Q: What surface of the target does this binder cover?

A: The binder, a nanobody, covers a patch of prefoldin subunit 6 where helices lie beside a pair of strands, offering hydrophobic side chains, scattered charges and open backbone edges.

Q: The target sequence is: MAEAIQKKLHSEMEKYTQMQKDVSKSMSARQKLEAQLTENNIVKEELGLLESTNTVYKLIGPVLVKQDLDEAKATVTKRLEYINGEIQRYETLLKEMEKKSEQHREVLSSLQQEYQRAQGLTVGKV

The starting nanobody is: DVQLVESGGGLVQPGGSLRLSCAASGRILSNYLLGWFRQAPGKEREFIGAISVSDGSTYYALSEYGRFTISRDNSKNTLYLQMNSLRPEDTAVYYCAALRLLAHDTWLVVAYWGQGTLVTVSS

In silico complex, binder last:
């Protein structure tokens, strides 16, 4: 009985540890997207200051390609929409992981208490 | 407050060569590229190539691959365009330009233009 509880404890601890690693990765990914959001908002503002007589070029590898100003603005708007969507997706994912992490903590606490009782180490046996 | 002055234009025979110069002065920032454009009669101004102020990397329009070479004397802020194997369709006004990089992105805007120098390729 104590041996079975100990195996469950080990398994749940491994799940908890993996979840904490996954949370850390997701937080880092969201932080990178927040930085990209900031950079692209600056680009959007700079493009908004240009007039139709200004000529815009895009650097593609070793080549500069002429870009229509309205198309450039649309491209940045699409990038911002994608980045915002990804940030929202990660926020939802992190909330779900937070909920699961709490559930694992409760299971671990319960198993730990059960293990101590099975070994006859429970203080205050009265 | 960047000033660009082109020189070296003139009449040249088909198959000939010509070297254009652009004297650049004023506040030339590290996020600028210095480049060449041209405008043939009745056509839009088109990009030839540019060189980065910060690291000297060169960039060319696909259509100009192989015949034209851009170089820069960093100590004098002088931009060069070496044109070889010239053809009548290369007849145009050639402009020096300063391009500014937008917010450390891949987009560039021409911030300053020179007055241009005429190149005529004719027998």
């Amino acid at each position: 009985m104590a041996e079975a509880i100990q195996k469950k404890l080990h398994s749940e601890m491994e799940k908890y540890t993996q979840m904490q690693k996954d949370v850390s990765k997701s937080m880092s990914a969201r932080q990178k997207l927040e930085a990209q959001l900031t950079e692209n908002n600056i680009v959007k503002e700079e493009l908004g200051l240009l007039e139709s007589t200004n000529t815009v070029y895009k650097l593609i590898g070793p080549v500069l390609v002429k870009q229509d100003l309205d198309e450039a603005k649309a491209t940045v708007t699409k990038r911002l929409e994608y980045i915002n969507g990804e940030i929202q997706r990660y926020e939802t994912l992190l909330k779900e992981m937070e909920k699961k992490s709490e559930q694992h903590r409760e299971v671990l606490s319960s198993l730990q208490q059960e293990y101590q009782r099975a070994q006859g180490l429970t203080v205050g046996k009265v | 407050d960047v000033q660009l002055v082109e020189s070296g234009g003139g009449l040249v025979q088909p198959g000939g060569s010509l070297r254009l110069s652009c004297a650049a002065s004023g506040r030339i920032l590290s996020n600028y590229l210095l480049g060449w454009f041209r405008q043939a009669p009745g056509k839009e101004r088109e990009f030839i190539g540019a060189i980065s102020v910060s690291d000297g990397s060169t960039y060319y329009a696909l259509s100009e691959y192989g015949r034209f070479t851009i170089s820069r004397d960093n100590s004098k802020n002088t931009l060069y365009l070496q044109m070889n194997s010239l053809r009548p369709e290369d007849t145009a006004v050639y402009y020096c330009a300063a391009l500014r990089l937008l917010a450390h992105d891949t987009w560039l805007v021409v911030a300053y233009w020179g007055q241009g120098t005429l190149v005529t390729v004719s027998s």

How should I read the comparisons?

A: All structures and outcomes are computed, and none is confirmed by experiment. Each round makes swaps in the working design, the best binder so far, and is judged against it. Positions are numbered sequentially, without an antibody scheme.

Q: What comes of L to Y at position 102 and A to G at position 103, in the binder's CDR3 loop?

A: The pair is computed to be neutral, so the starting design stays. L102 rests against target E46 and L47, whereas tyrosine lies on V43 and E46 and hydrogen-bonds to the latter. Glycine gives up alanine's contact with target I42, and binder D105 loses its salt bridge to target R79. Gains and losses may cancel.

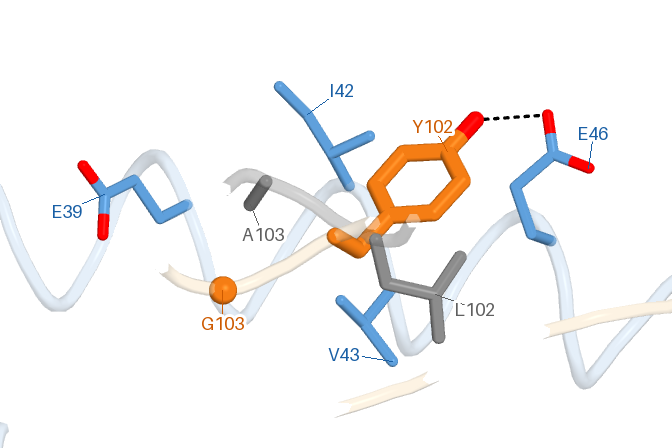
L to Y at position 102 and A to G at position 103, with the old binder laid onto the new pose, old side chains gray, new ones orange, and target E39, I42, V43 and E46 blue. Each close-up shows one of several predicted models, with close polar atoms joined by dashes; only those that persist from model to model count as bonds in the text.

Q: And W to L at position 107 with L to A at position 108, also in CDR3?

A: This is computed to be favorable and becomes the working design. Tryptophan reaches from the target's strands to helical V43, V76 and R79, while leucine settles on L47, V56 and K58. Alanine loses contact with target L64 but keeps the backbone hydrogen bond to Y57. Binder V110 gains a backbone bond to target T55, so smaller side chains may let the loop pair better with the strand.

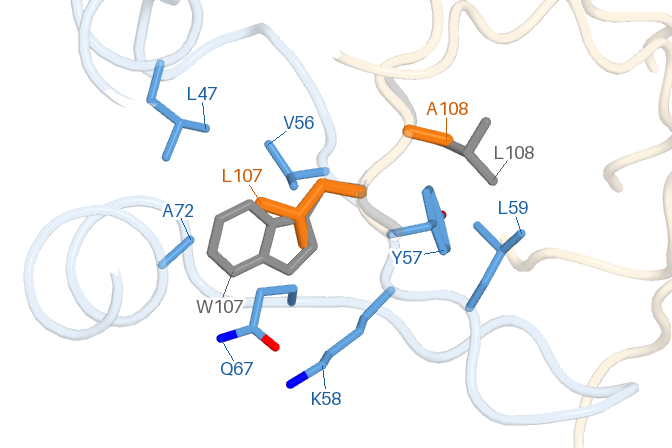
W to L at position 107 and L to A at position 108, near target L47, V56, Y57 and K58.

Q: What about L to H at position 102 and V to L at position 110?

A: These CDR3 swaps are computed to be unfavorable and are dropped. L102 covers target E46 and L47, and V110 bonds to target T55, but the variant cannot be placed reliably, so its contacts are unknown.

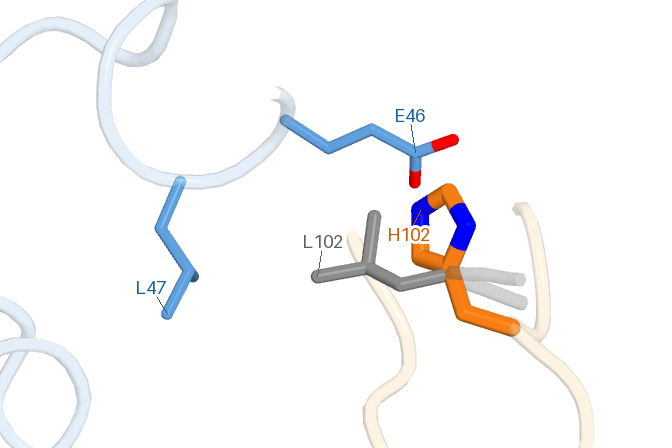
L to H at position 102, overlaid on the earlier pose beside target E46 and L47.

Q: How do L to G at position 102 and A to D at position 103 fare?

A: They are computed to be unfavorable, and the working design stands. The variant's placement is uncertain. Glycine removes the side chain lying on target E46 and L47, and aspartate might be repelled by target E39 and E46, which alanine only grazes.

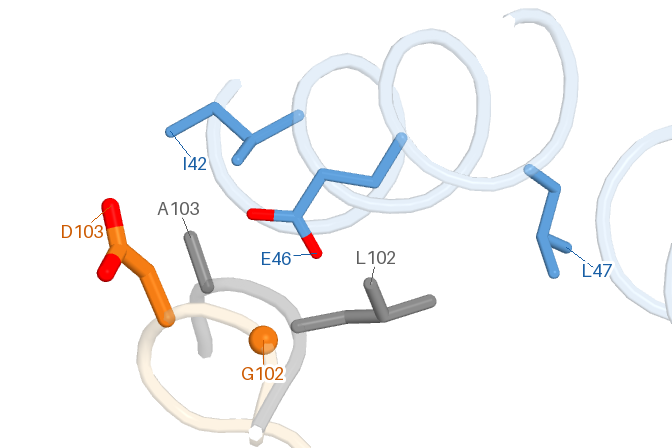
L to G at position 102 and A to D at position 103, near target I42, E46 and L47.

Q: What of L to N at position 33, in CDR1, with V to Y at position 110?

A: This round is computed to be unfavorable, so neither is kept. Beforehand, L33 brushes target L64 and V110 pairs with target T55. With no trustworthy model of the new complex, contacts cannot explain the decline.

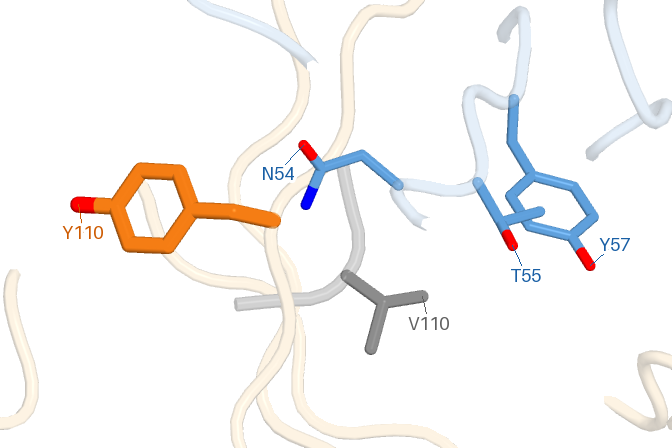
V to Y at position 110, overlaid on the earlier pose beside target N54, T55 and Y57.

Q: And L to D at position 99 with L to N at position 102?

A: The pair is computed to be strongly unfavorable and is discarded. These CDR3 leucines lie near target Y57 and L64 and against target E46 and L47, respectively. Polar replacements plausibly suit that largely hydrophobic surface poorly, though no dependable pose shows it.

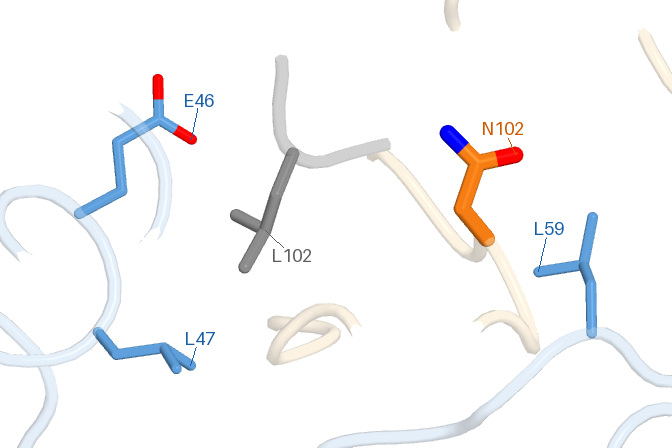
L to N at position 102, overlaid on the earlier pose beside target E46, L47 and L59.

Q: What happens with R to K at position 100 and D to E at position 105?

A: The effect is computed to be neutral, and neither is adopted. Both CDR3 swaps preserve charge. Lysine loses arginine's salt bridge to target E46, while glutamate skims target L59 where aspartate now has no stable partner. The bridge seems dispensable here.

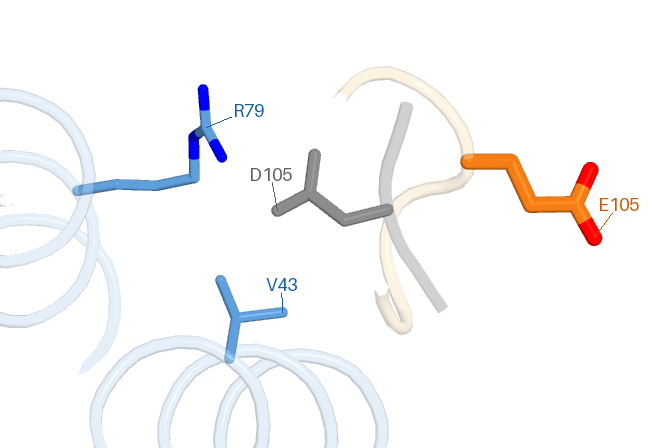
D to E at position 105, with target V43 and R79.

Q: How about A to G at position 50, in CDR2, and A to M at position 108?

A: They are computed to be unfavorable, so both alanines stay. Glycine loses a faint contact with target L64. Methionine presses on that leucine and keeps the backbone bond to target Y57, but binder Y59 loses target L64 and binder V110 loses its bond to T55. Bulk at 108 may disturb strand pairing, which is also shorter with the original leucine.

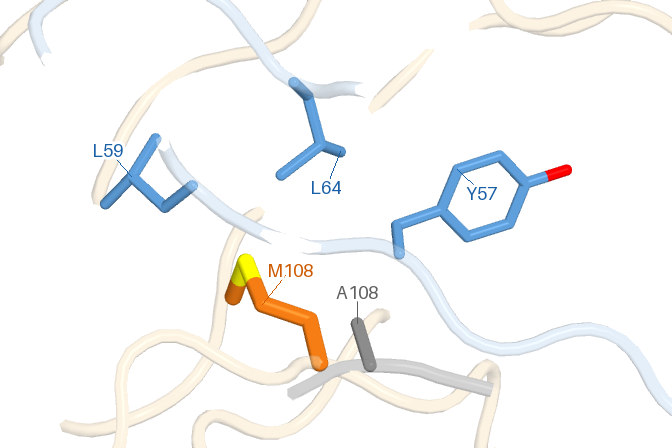
A to M at position 108, with target Y57, L59 and L64.

Q: What if L to Y at position 102 comes with D to A at position 105?

A: That combination is computed to be favorable and is carried forward. Tyrosine leaves target L47 to lie along E39, I42, V43 and E46, hydrogen-bonding to E46. Alanine meets target V43, replacing an unpartnered charge, and the backbone of binder A103 bonds to target E39. The same tyrosine appears in a neutral round earlier, so its surroundings or the alanine probably matter.

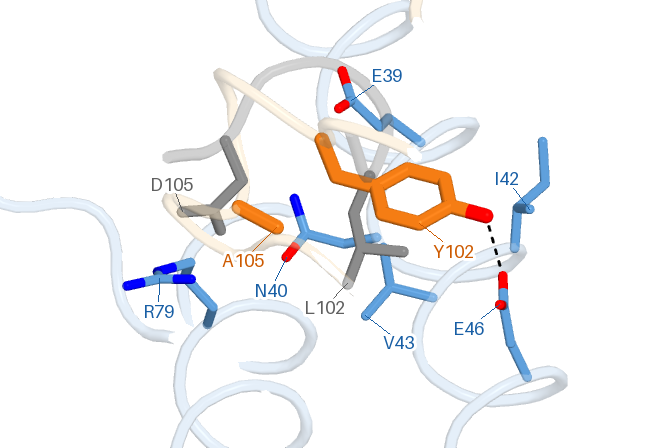
L to Y at position 102 and D to A at position 105, with the old binder laid onto the new pose near target E39, I42, V43 and E46.

Q: And H to L at position 104 with V to I at position 109, both in CDR3?

A: Computed to be favorable, these join the working design. Leucine keeps histidine's contacts with target Q36 and E39, adds A35, and bonds to E39 through its backbone. Isoleucine extends valine's reach from target E46 and L50 to L47 and V56. Fuller hydrophobic packing is a likely reason, though neither swap is isolated.

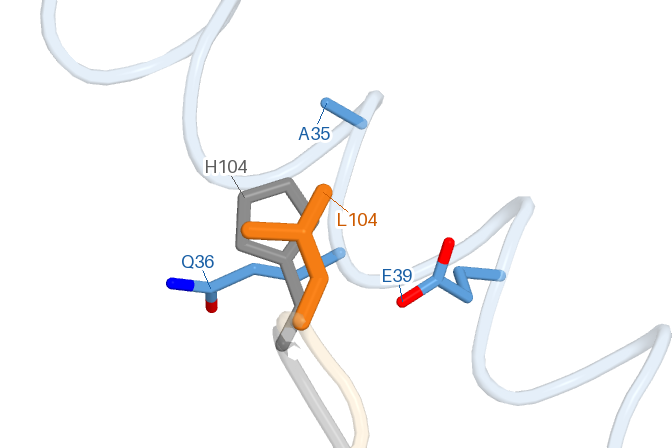
H to L at position 104, with target A35, Q36 and E39.

Q: What follows from Y to I at position 102 and V to H at position 110?

A: The result is computed to be strongly unfavorable and is set aside. Of tyrosine's contacts, isoleucine retains only target V43. Histidine loses valine's backbone bond to target T55 and its contact with Y57. Loosening helix and strand contacts together may explain the large drop.

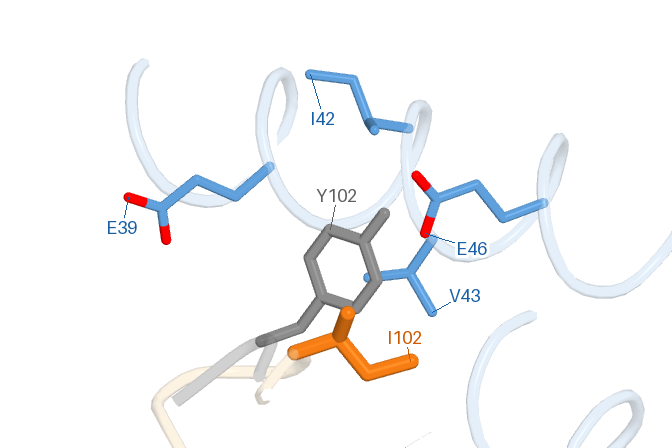
Y to I at position 102, with target E39, I42, V43 and E46.

Q: What about Y to E at position 59, in CDR2, and Y to F at position 102?

A: This is computed to be unfavorable, so both tyrosines remain. Glutamate holds none of tyrosine's contacts with target L59, P62 and L64, a nonpolar patch ill suited to charge. Phenylalanine keeps target E39 and V43 but lacks the hydroxyl to bond with E46. The framework's salt bridge from E44 to target K66 also disappears.

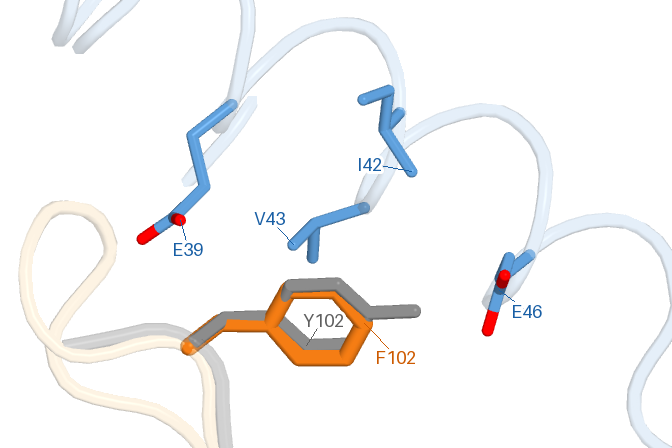
Y to F at position 102, with target E39, I42, V43 and E46.

Q: How do L to D at position 104 and I to A at position 109 compare?

A: They are computed to be strongly unfavorable and are not kept. Where leucine covers target A35, Q36 and E39, aspartate hardly reaches E39, perhaps because like charges repel. Alanine seems too short to fill isoleucine's place, losing target E46 and L47 and only grazing L50, T55 and V56.

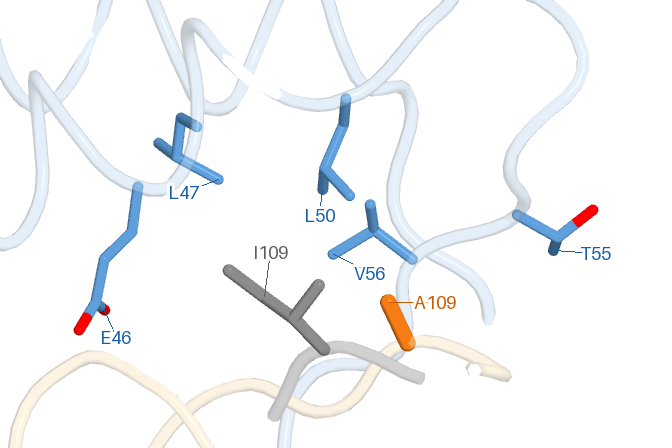
I to A at position 109, with target E46, L47, L50 and V56.

Q: And R to H at position 100 with A to Y at position 105?

A: This round is computed to be strongly unfavorable, leaving the working design unchanged. Histidine trades the salt bridge with target E46 for a hydrogen bond. Tyrosine adds packing against target V76 and R79 and a bond to N40, but alanine's backbone bonds to target E39 and R79 vanish. Binder Y102 and L104 also lose contacts, suggesting that the ring displaces the loop.

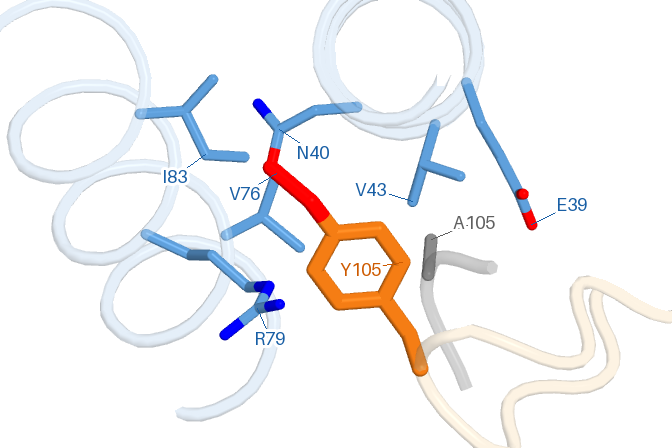
A to Y at position 105, with target E39, N40, V43, V76 and R79.

Q: What of L to M at position 101 and V to W at position 110, in CDR3?

A: The pair is computed to be unfavorable and is dropped. Methionine sits against target L59, which leucine only brushes. Tryptophan keeps the backbone bond to target T55 but leans on that residue instead of Y57. These modest shifts do not clearly explain the outcome.

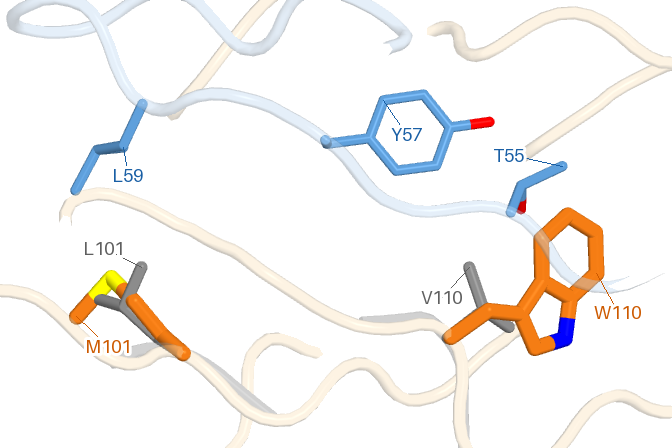
V to W at position 110 and L to M at position 101, with target T55, Y57 and L59.

Q: Which design ranks highest overall?

A: The one carrying Y102, L104, A105, L107, A108 and I109. It is computed to be far more favorable than the start, with moderate confidence in its predicted interface.

Its sequence is: DVQLVESGGGLVQPGGSLRLSCAASGRILSNYLLGWFRQAPGKEREFIGAISVSDGSTYYALSEYGRFTISRDNSKNTLYLQMNSLRPEDTAVYYCAALRLYALATLAIVAYWGQGTLVTVSS

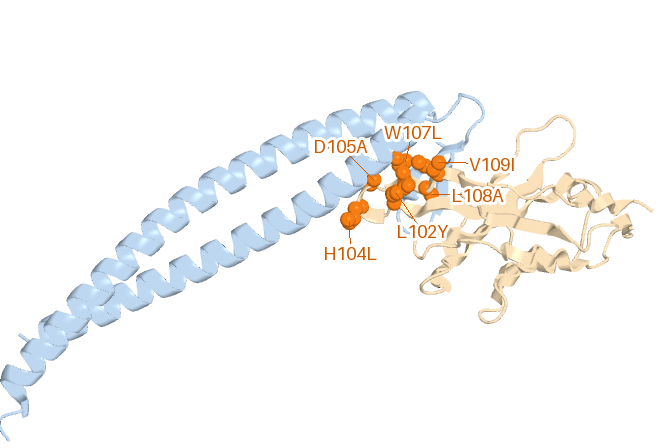
The whole complex, with the target pale blue, the binder pale orange and side chains differing from the start as orange spheres.

Q: So what does this target want from a binder?

A: The predictions favor a CDR3 whose backbone at 106, 108 and 110 pairs with target L59, Y57 and T55. Against the neighboring helix, they favor a hydrogen-bonding tyrosine at 102, aliphatic side chains at 104 and 109, and a small one at 105. Binder F37, F47, Y59 and Y60 add aromatic cover over the strands and their turn, and leucine at 107 with alanine at 108 outranks the bulkier pair.

They disfavor acidic replacements at binder positions 59, 99, 103 and 104, large side chains at 105 and 108, and anything tried in place of V110. Because the swaps come in pairs, each single-position preference remains an inference.